# Interface mutations in a minibinder against a bacterial PIN domain-containing protein

The target is a bacterial PIN domain-containing protein with the sequence: MKTVFADSFYFFALLNDRDPAHPRALEFLQSYRGRLLTTGWILTEVADGLANPVNRNSFLTTFNLLKSEPNVTIVECSAVLQEVGIDLYRERPDKHWSLTDCISFVVMQREGIFEALTGDKHFEQAGFVALLK

The starting minibinder, which is the initial reference, has the sequence: NEEKIKEIKEMIKALEEIKKELEELRAEYRNSPDKSKKVENLDKLTNLLIVLVTYMIGKLEQMLEELEQ

Backbone model:
């Protein structure tokens, strides 16, 4: 059974109907039958982007759906993963990759995941397939 | 069983109708000249409901696929 990585891009696209990726994100939500993996760092980024009180329920509902779904894995934040992500961040000063990007790439490589729900070119630069481009 | 398949199809149809109505409401709130907090909250709630209904349709479609092979 295939696993894809869910980047913050996917969650923002779902929750904003003005995002050009919104129709494709909804289609994926409705039709995808495989496994989904994301991280606590991704969900923190999404929560921070939805901190305005009018958006807060959007994050909390999304979070509760993810936790209830048996085919979704949320990788816990850990100091070990953060440190490995920082190592990659340090090694690539030539890239505009955020620390969260670097942690995502480390997790994807460790888990053998090659496709991400993102439109961000950074994932392609790291050798992954961006499913929402 | 065929009775369960029929019930699931009826639920999907009802959810699709609800989704269509929510999309019409979302367009109304997005185009509204009223920019109050109340209208903004209704807009965000409507979009969240569209996501939830889409998720529910997907789960019901998965159940049909499993029953119909």
């Amino acid at each position: 059974m295939k696993t894809v990585f869910a980047d913050s891009f996917y969650f923002f696209a779902l929750l904003n109907d003005r995002d050009p990726a919104h129709p494709r994100a909804l289609e994926f939500l409705q039709s995808y039958r495989g496994r989904l993996l994301t991280t606590g760092w991704i969900l923190t980024e999404v929560a921070d982007g939805l901190a305005n009180p009018v958006n807060r329920n959007s994050f909390l509902t999304t979070f509760n759906l993810l936790k209830s779904e048996p085919n979704v894995t949320i990788v816990e934040c850990s100091a070990v993963l953060q440190e490995v992500g920082i190592d990659l961040y340090r090694e690539r000063p030539d890239k505009h990759w955020s620390l969260t990007d670097c942690i995502s790439f480390v997790v994807m490589q460790r888990e053998g995941i090659f496709e991400a729900l993102t439109g961000d070119k950074h994932f392609e630069q790291a050798g992954f397939v961006a499913l929402l481009k | 069983n065929e009775e369960k398949i029929k019930e699931i199809k009826e639920m999907i149809k009802a959810l699709e109708e609800i989704k269509k109505e929510l999309e019409e409401l979302r367009a109304e709130y997005r185009n509204s000249p009223d920019k109050s907090k109340k209208v903004e909250n209704l807009d965000k709630l409507t979009n969240l409901l569209i996501v939830l209904v889409t998720y529910m349709i997907g789960k019901l479609e998965q159940m049909l696929e499993e029953l119909e092979q």

All structures, and every gain, loss or lack of change in binding, are computed rather than measured.

## Target Gln30 and the Asp17–Arg18 loop

Design 1 carries Lys19Arg, in the binder's first helix, and predicted binding is unchanged. The lysine only grazes target Gln30, whereas the arginine hydrogen-bonds to it. This bond appears to add little, and the reference keeps its lysine.

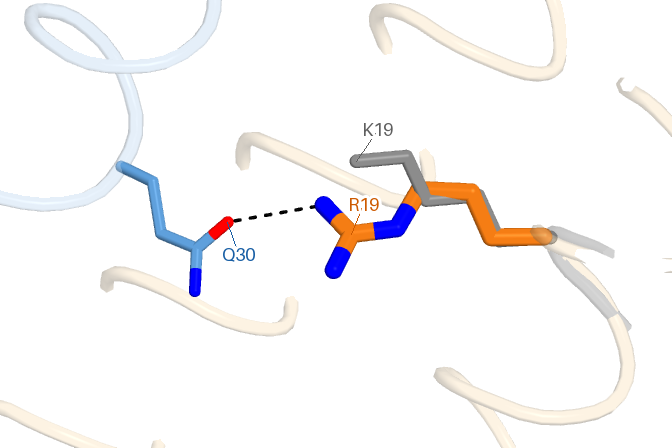
Lys19Arg beside target Gln30, with the old side chain in gray, the new one in orange and the target in blue. Each close-up shows one of several predicted models, with close polar atoms joined by dashes; a bond that most other predictions lack is treated as absent in the text.

Design 2, Arg30Asp + Asn47Asp + Gln62Ile, is inferior by the score and is discarded. Binder position 30 exchanges a salt bridge with target Asp17 for one with target Arg18. In the second helix, binder position 47 loses its hydrogen bond to the backbone of target Leu15, while Ile62 still lies against target Arg33. Both new aspartates sit near target Asp17, so repulsion is a plausible cause, although no mutation is isolated.

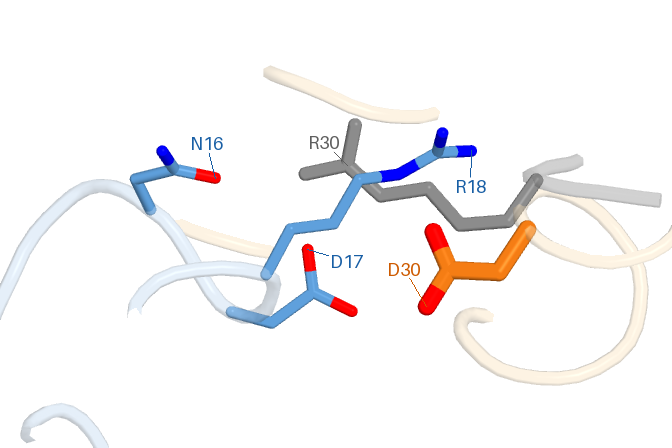
Arg30Asp with target Asn16, Asp17 and Arg18.

With Arg26Gln, design 3 leaves predicted affinity about level, and the reference stands. The glutamine still touches target Asp17 but lacks the arginine's salt bridge to it and hydrogen bond to target His22. Binder Asn47 may compensate, since it gains hydrogen bonds to target His22 and the backbone of target Leu14.

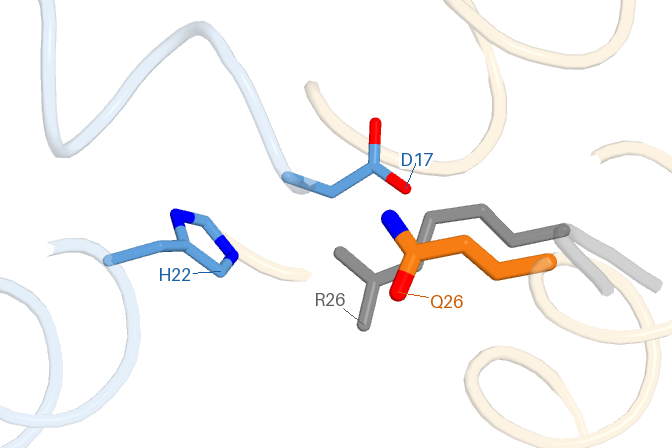
Arg26Gln with target Asp17 and His22.

Design 4 combines Arg30Gln + Gln62Phe + Glu65Ala, and predicted binding is reduced. Binder Gln30 offers target Asp17 a hydrogen bond in place of a salt bridge. Binder Phe62 stays against target Arg33, but Ala65 gives up the salt bridge there, and binder Glu61 fits less closely against target Gln30. Losing charge pairs at both ends of the interface may explain the decline, and the mutations are dropped.

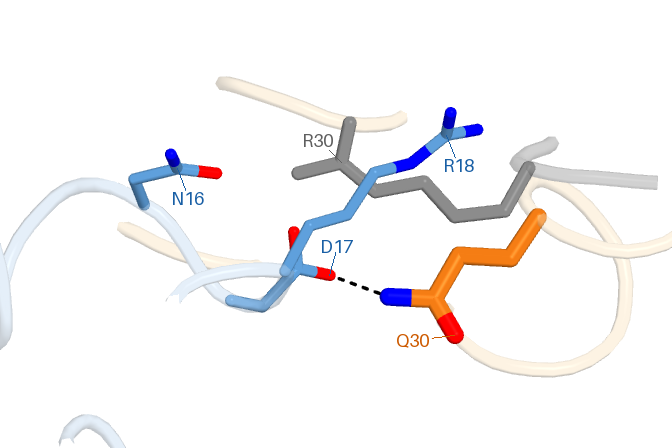
Arg30Gln with target Asn16, Asp17 and Arg18.

## The face of the binder's second helix

In design 5, Glu40Leu + Leu48Gln + Glu65Trp, predicted affinity falls. Binder Leu40 and Trp65 lose their predecessors' contacts with target Val54 and Arg33, respectively. Binder Gln48 hydrogen-bonds to target Ser58 but, unlike the leucine, does not cover target Thr61. Binder Leu52 and Glu61 also lose packing against target Thr61 and Gln30. The new polar bond probably cannot repay these losses, and the reference is retained.

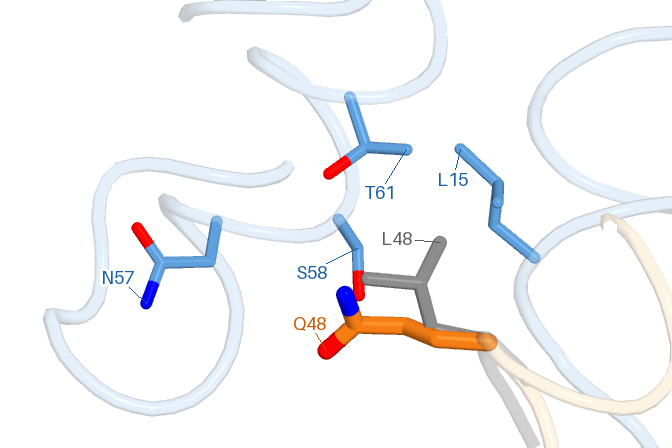
Leu48Gln with target Leu15, Asn57, Ser58 and Thr61.

Lys44Ala + Leu48Phe + Glu61Tyr makes design 6 less likely to bind, by the model, and is set aside. Binder Phe48 keeps the leucine's contacts and extends to target Leu15. However, binder positions 40 and 44 both release target Val54, and Tyr61 merely brushes target Gln30, to which the glutamate hydrogen-bonds. Binder Arg26 also loses its bond to target His22, and binder Leu52 its contact with target Thr61. These losses could mask any benefit from the ring at position 48.

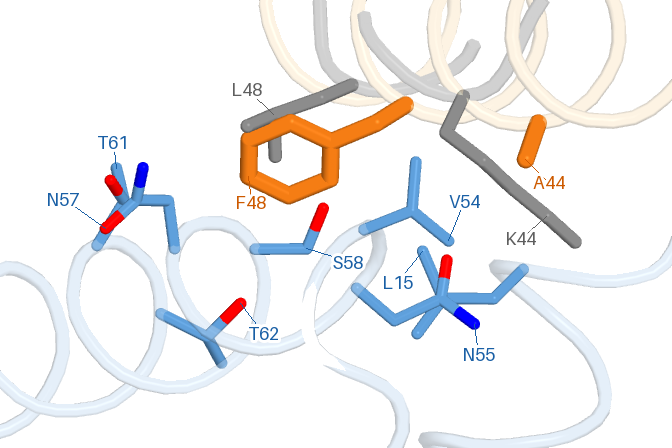
Leu48Phe and Lys44Ala with nearby target residues, including Leu15, Val54, Ser58 and Thr61.

Design 7 introduces Tyr55Phe, with no appreciable change in predicted binding. The ring remains against target Leu29 and Leu65 and touches target Glu69 instead of hydrogen-bonding to it. The hydroxyl therefore seems dispensable, though the reference retains it.

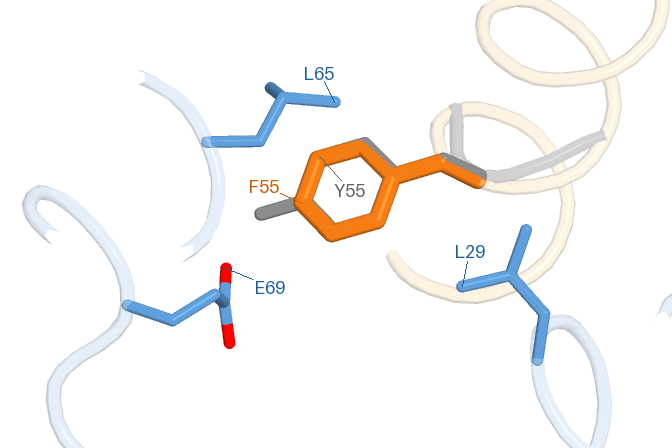
Tyr55Phe with target Leu29, Leu65 and Glu69.

For design 8, Asn41Thr + Ile57Gln + Glu61Asp, predicted affinity falls sharply, and nothing is carried forward. Binder position 41 still only skims target Val54, position 57 still meets target Gln30, and the shorter Asp61 keeps the hydrogen bond to that glutamine but loses the close fit. Farther away, binder Arg26 lets go of target Asp17 and His22, while binder Ile18, Leu25 and Lys44 gain contacts with target Thr61, Asn57 and Asn55, respectively. This pattern suggests that the whole binder shifts, an effect that cannot be assigned to one mutation.

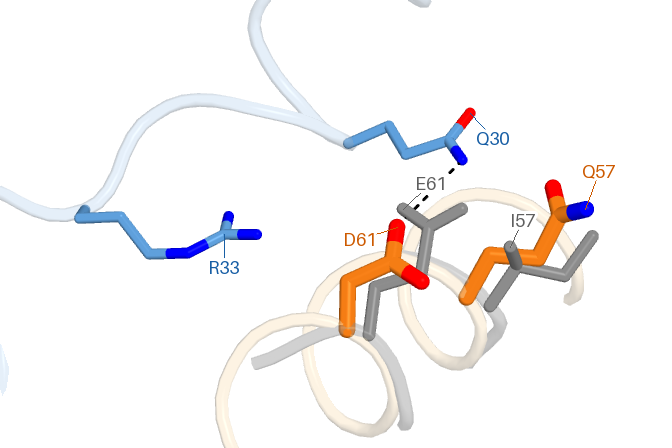
Glu61Asp and Ile57Gln with target Gln30 and Arg33.

## Polar contacts around the interface

Design 9, Lys59Arg, is comparable to the reference by the score and is not adopted. The arginine preserves the salt bridge with target Glu69 and adds some packing, so either positive side chain appears adequate.

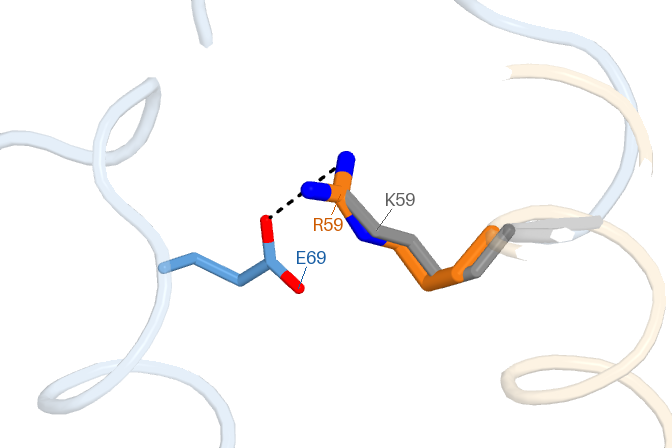
Lys59Arg with target Glu69.

Arg30Trp, in design 10, leaves predicted binding unchanged and the reference in place. The salt bridge with target Asp17 disappears, but the indole rests against target Arg18, where the arginine brings a like charge close. The loss and the gain may roughly cancel.

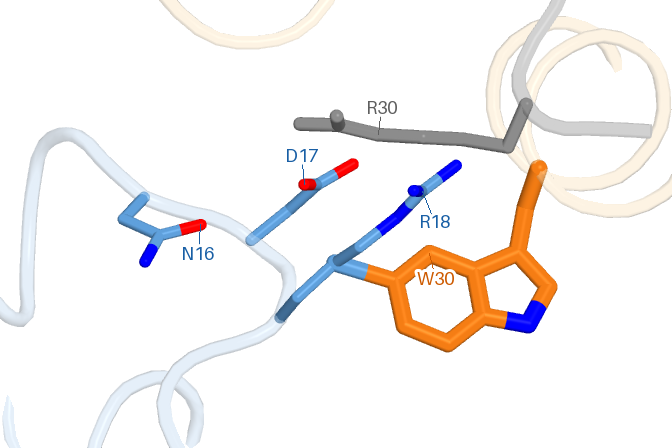
Arg30Trp with target Asn16, Asp17 and Arg18.

Design 11 carries Lys44Ser and is about as likely to bind as the reference, by the model. Instead of leaning on target Val54, the serine hydrogen-bonds to its backbone and to target Asn55, while binder Asn47 loses its bond to target Leu15. The exchange appears even, and the lysine stays.

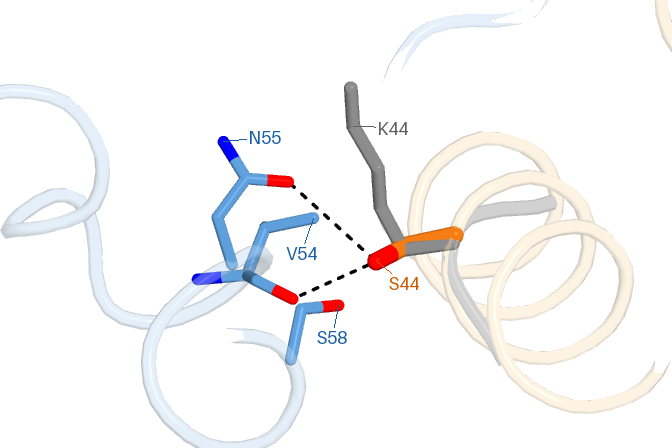
Lys44Ser with target Val54, Asn55 and Ser58.

With Tyr55Lys in design 12, predicted affinity holds steady. The lysine keeps contact with target Leu29, loses target Leu65 and forms a salt bridge with target Glu69. Binder Asn47 also gains a bond to the backbone of target Leu14. These polar gains may offset the missing ring, but the mutation is not retained.

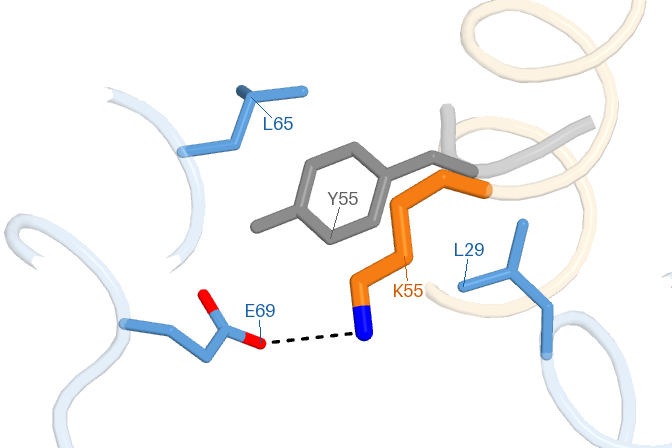
Tyr55Lys with target Leu29, Leu65 and Glu69.

Design 13 joins Arg30Ala + Asn47Glu + Ile50Leu, and predicted binding is reduced. Binder Ala30 loses the salt bridge with target Asp17, and Leu50 loses a faint contact with target Leu26. Binder Glu47 bonds to the target backbone at Asp17 rather than Leu15, bringing two acids together. Binder Arg26 loosens its hold on target Asp17 and His22, and binder Leu52 leaves target Leu65. As in design 2, repulsion may contribute, and the set is rejected.

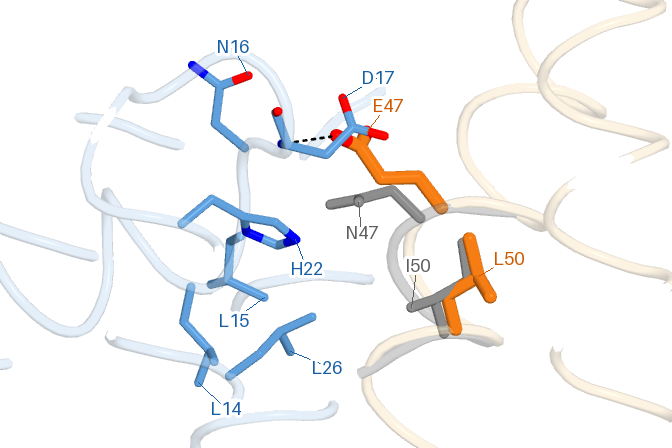
Asn47Glu and Ile50Leu with nearby target residues, including Leu15, Asp17, His22 and Leu26.

## The surroundings of target Leu15 and the binder's periphery

In design 14, Lys19Arg + Leu45Glu + Leu48Phe, predicted binding is improved, and this becomes the reference. Binder Arg19 hydrogen-bonds to target Gln30, position 45 remains free of lasting contact, and Phe48 reaches target Leu15 as well as Ser58 and Thr61. Binder Asp43 gains a salt bridge with target Arg18, and binder Asn47 adds contacts with target Leu14 and Asp17. Meanwhile, binder Glu40 and Lys44 leave target Val54, and binder Leu52 leaves target Thr61. Fuller hydrophobic burial by Phe48 is a plausible explanation, given that Lys19Arg alone is neutral. However, Phe48 also occurs in the inferior design 6, and an indirect effect of Glu45 cannot be excluded.

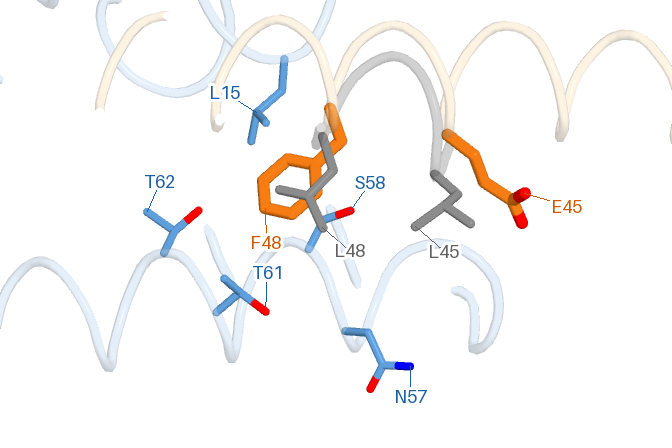
Leu48Phe and Leu45Glu with nearby target residues, including Leu15, Ser58 and Thr61.

Design 15 adds Met63Lys and is equivalent to the new reference by the score, so the methionine stays. Neither side chain engages the target consistently from this second-helix position, which probably explains the tolerance.

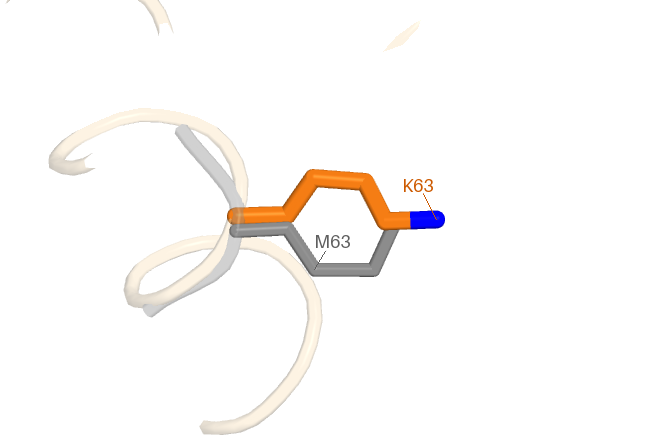
Met63Lys, with no target residue near enough to be drawn.

Glu10Ala + Glu28Ala + Tyr55Phe leaves the predicted affinity of design 16 essentially the same and is not carried forward. Neither first-helix position has a stable target partner before or after mutation. Binder Phe55 keeps its contacts with target Leu29, Leu65 and Glu69, and the lost hydrogen bond to Glu69 again seems to matter little.

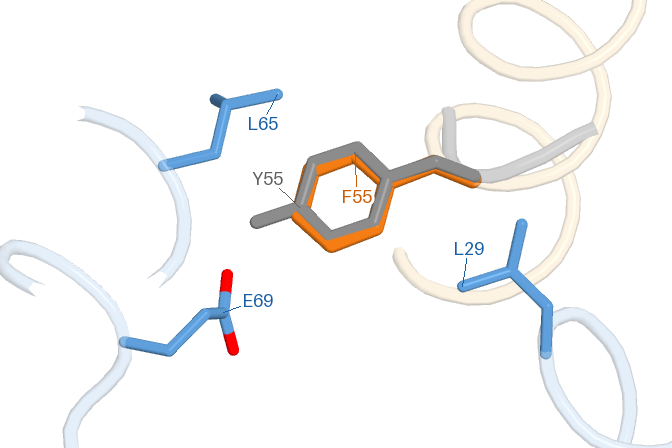
Tyr55Phe beside target Leu29, Leu65 and Glu69.

Design 17 introduces Asp43Ala, and predicted affinity rises, making it the reference. The aspartate, in the binder's second helix, forms a salt bridge with target Arg18 but also lies near target Asp17, whereas the alanine engages neither. This mutation is isolated, so the gain belongs to it. Repulsion from target Asp17, perhaps with the cost of desolvating the carboxylate, presumably outweighs the salt bridge.

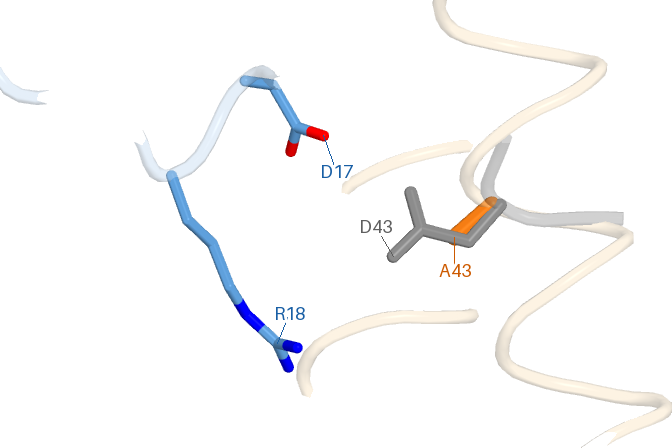
Asp43Ala with target Asp17 and Arg18.

## The interface as a whole

Design 17 is the best overall and is far superior to the starting binder by the score. It carries Lys19Arg + Asp43Ala + Leu45Glu + Leu48Phe, and its interface is predicted with confidence.

Its sequence is: NEEKIKEIKEMIKALEEIRKELEELRAEYRNSPDKSKKVENLAKETNFLIVLVTYMIGKLEQMLEELEQ

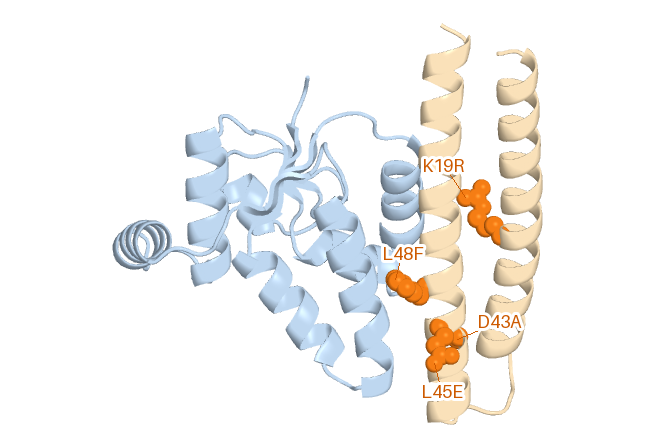
The final complex, with the target in pale blue, the binder in pale orange and the side chains that differ from the start as orange spheres.

The predictions favor an interface carried mainly by the binder's second helix. At its center, binder Phe48 covers target Leu15, Ser58 and Thr61, although a benefit appears only in combination with other mutations. Binder Thr54, Tyr55 and Ile57 together cover target Leu26, Leu29, Gln30 and Leu65, and position 55 accepts either an aromatic ring or lysine. Around them, the modelled complex pairs lysine or arginine at binder position 59 with target Glu69, binder Glu61 with target Gln30, and binder Gln62 and Glu65 with target Arg33. Every design that alters binder position 61, 62 or 65 has reduced predicted binding, though none isolates the cause.

At the target's Asp17–Arg18 loop, the predictions favor a neutral hydrogen-bonding asparagine at binder position 47 and a small, uncharged residue at 43. Binder Arg26 and Arg30 complement target Asp17, but individually tolerate glutamine and tryptophan, respectively. The feature most consistently disfavored is an acidic side chain near target Asp17, even when it forms a salt bridge with target Arg18.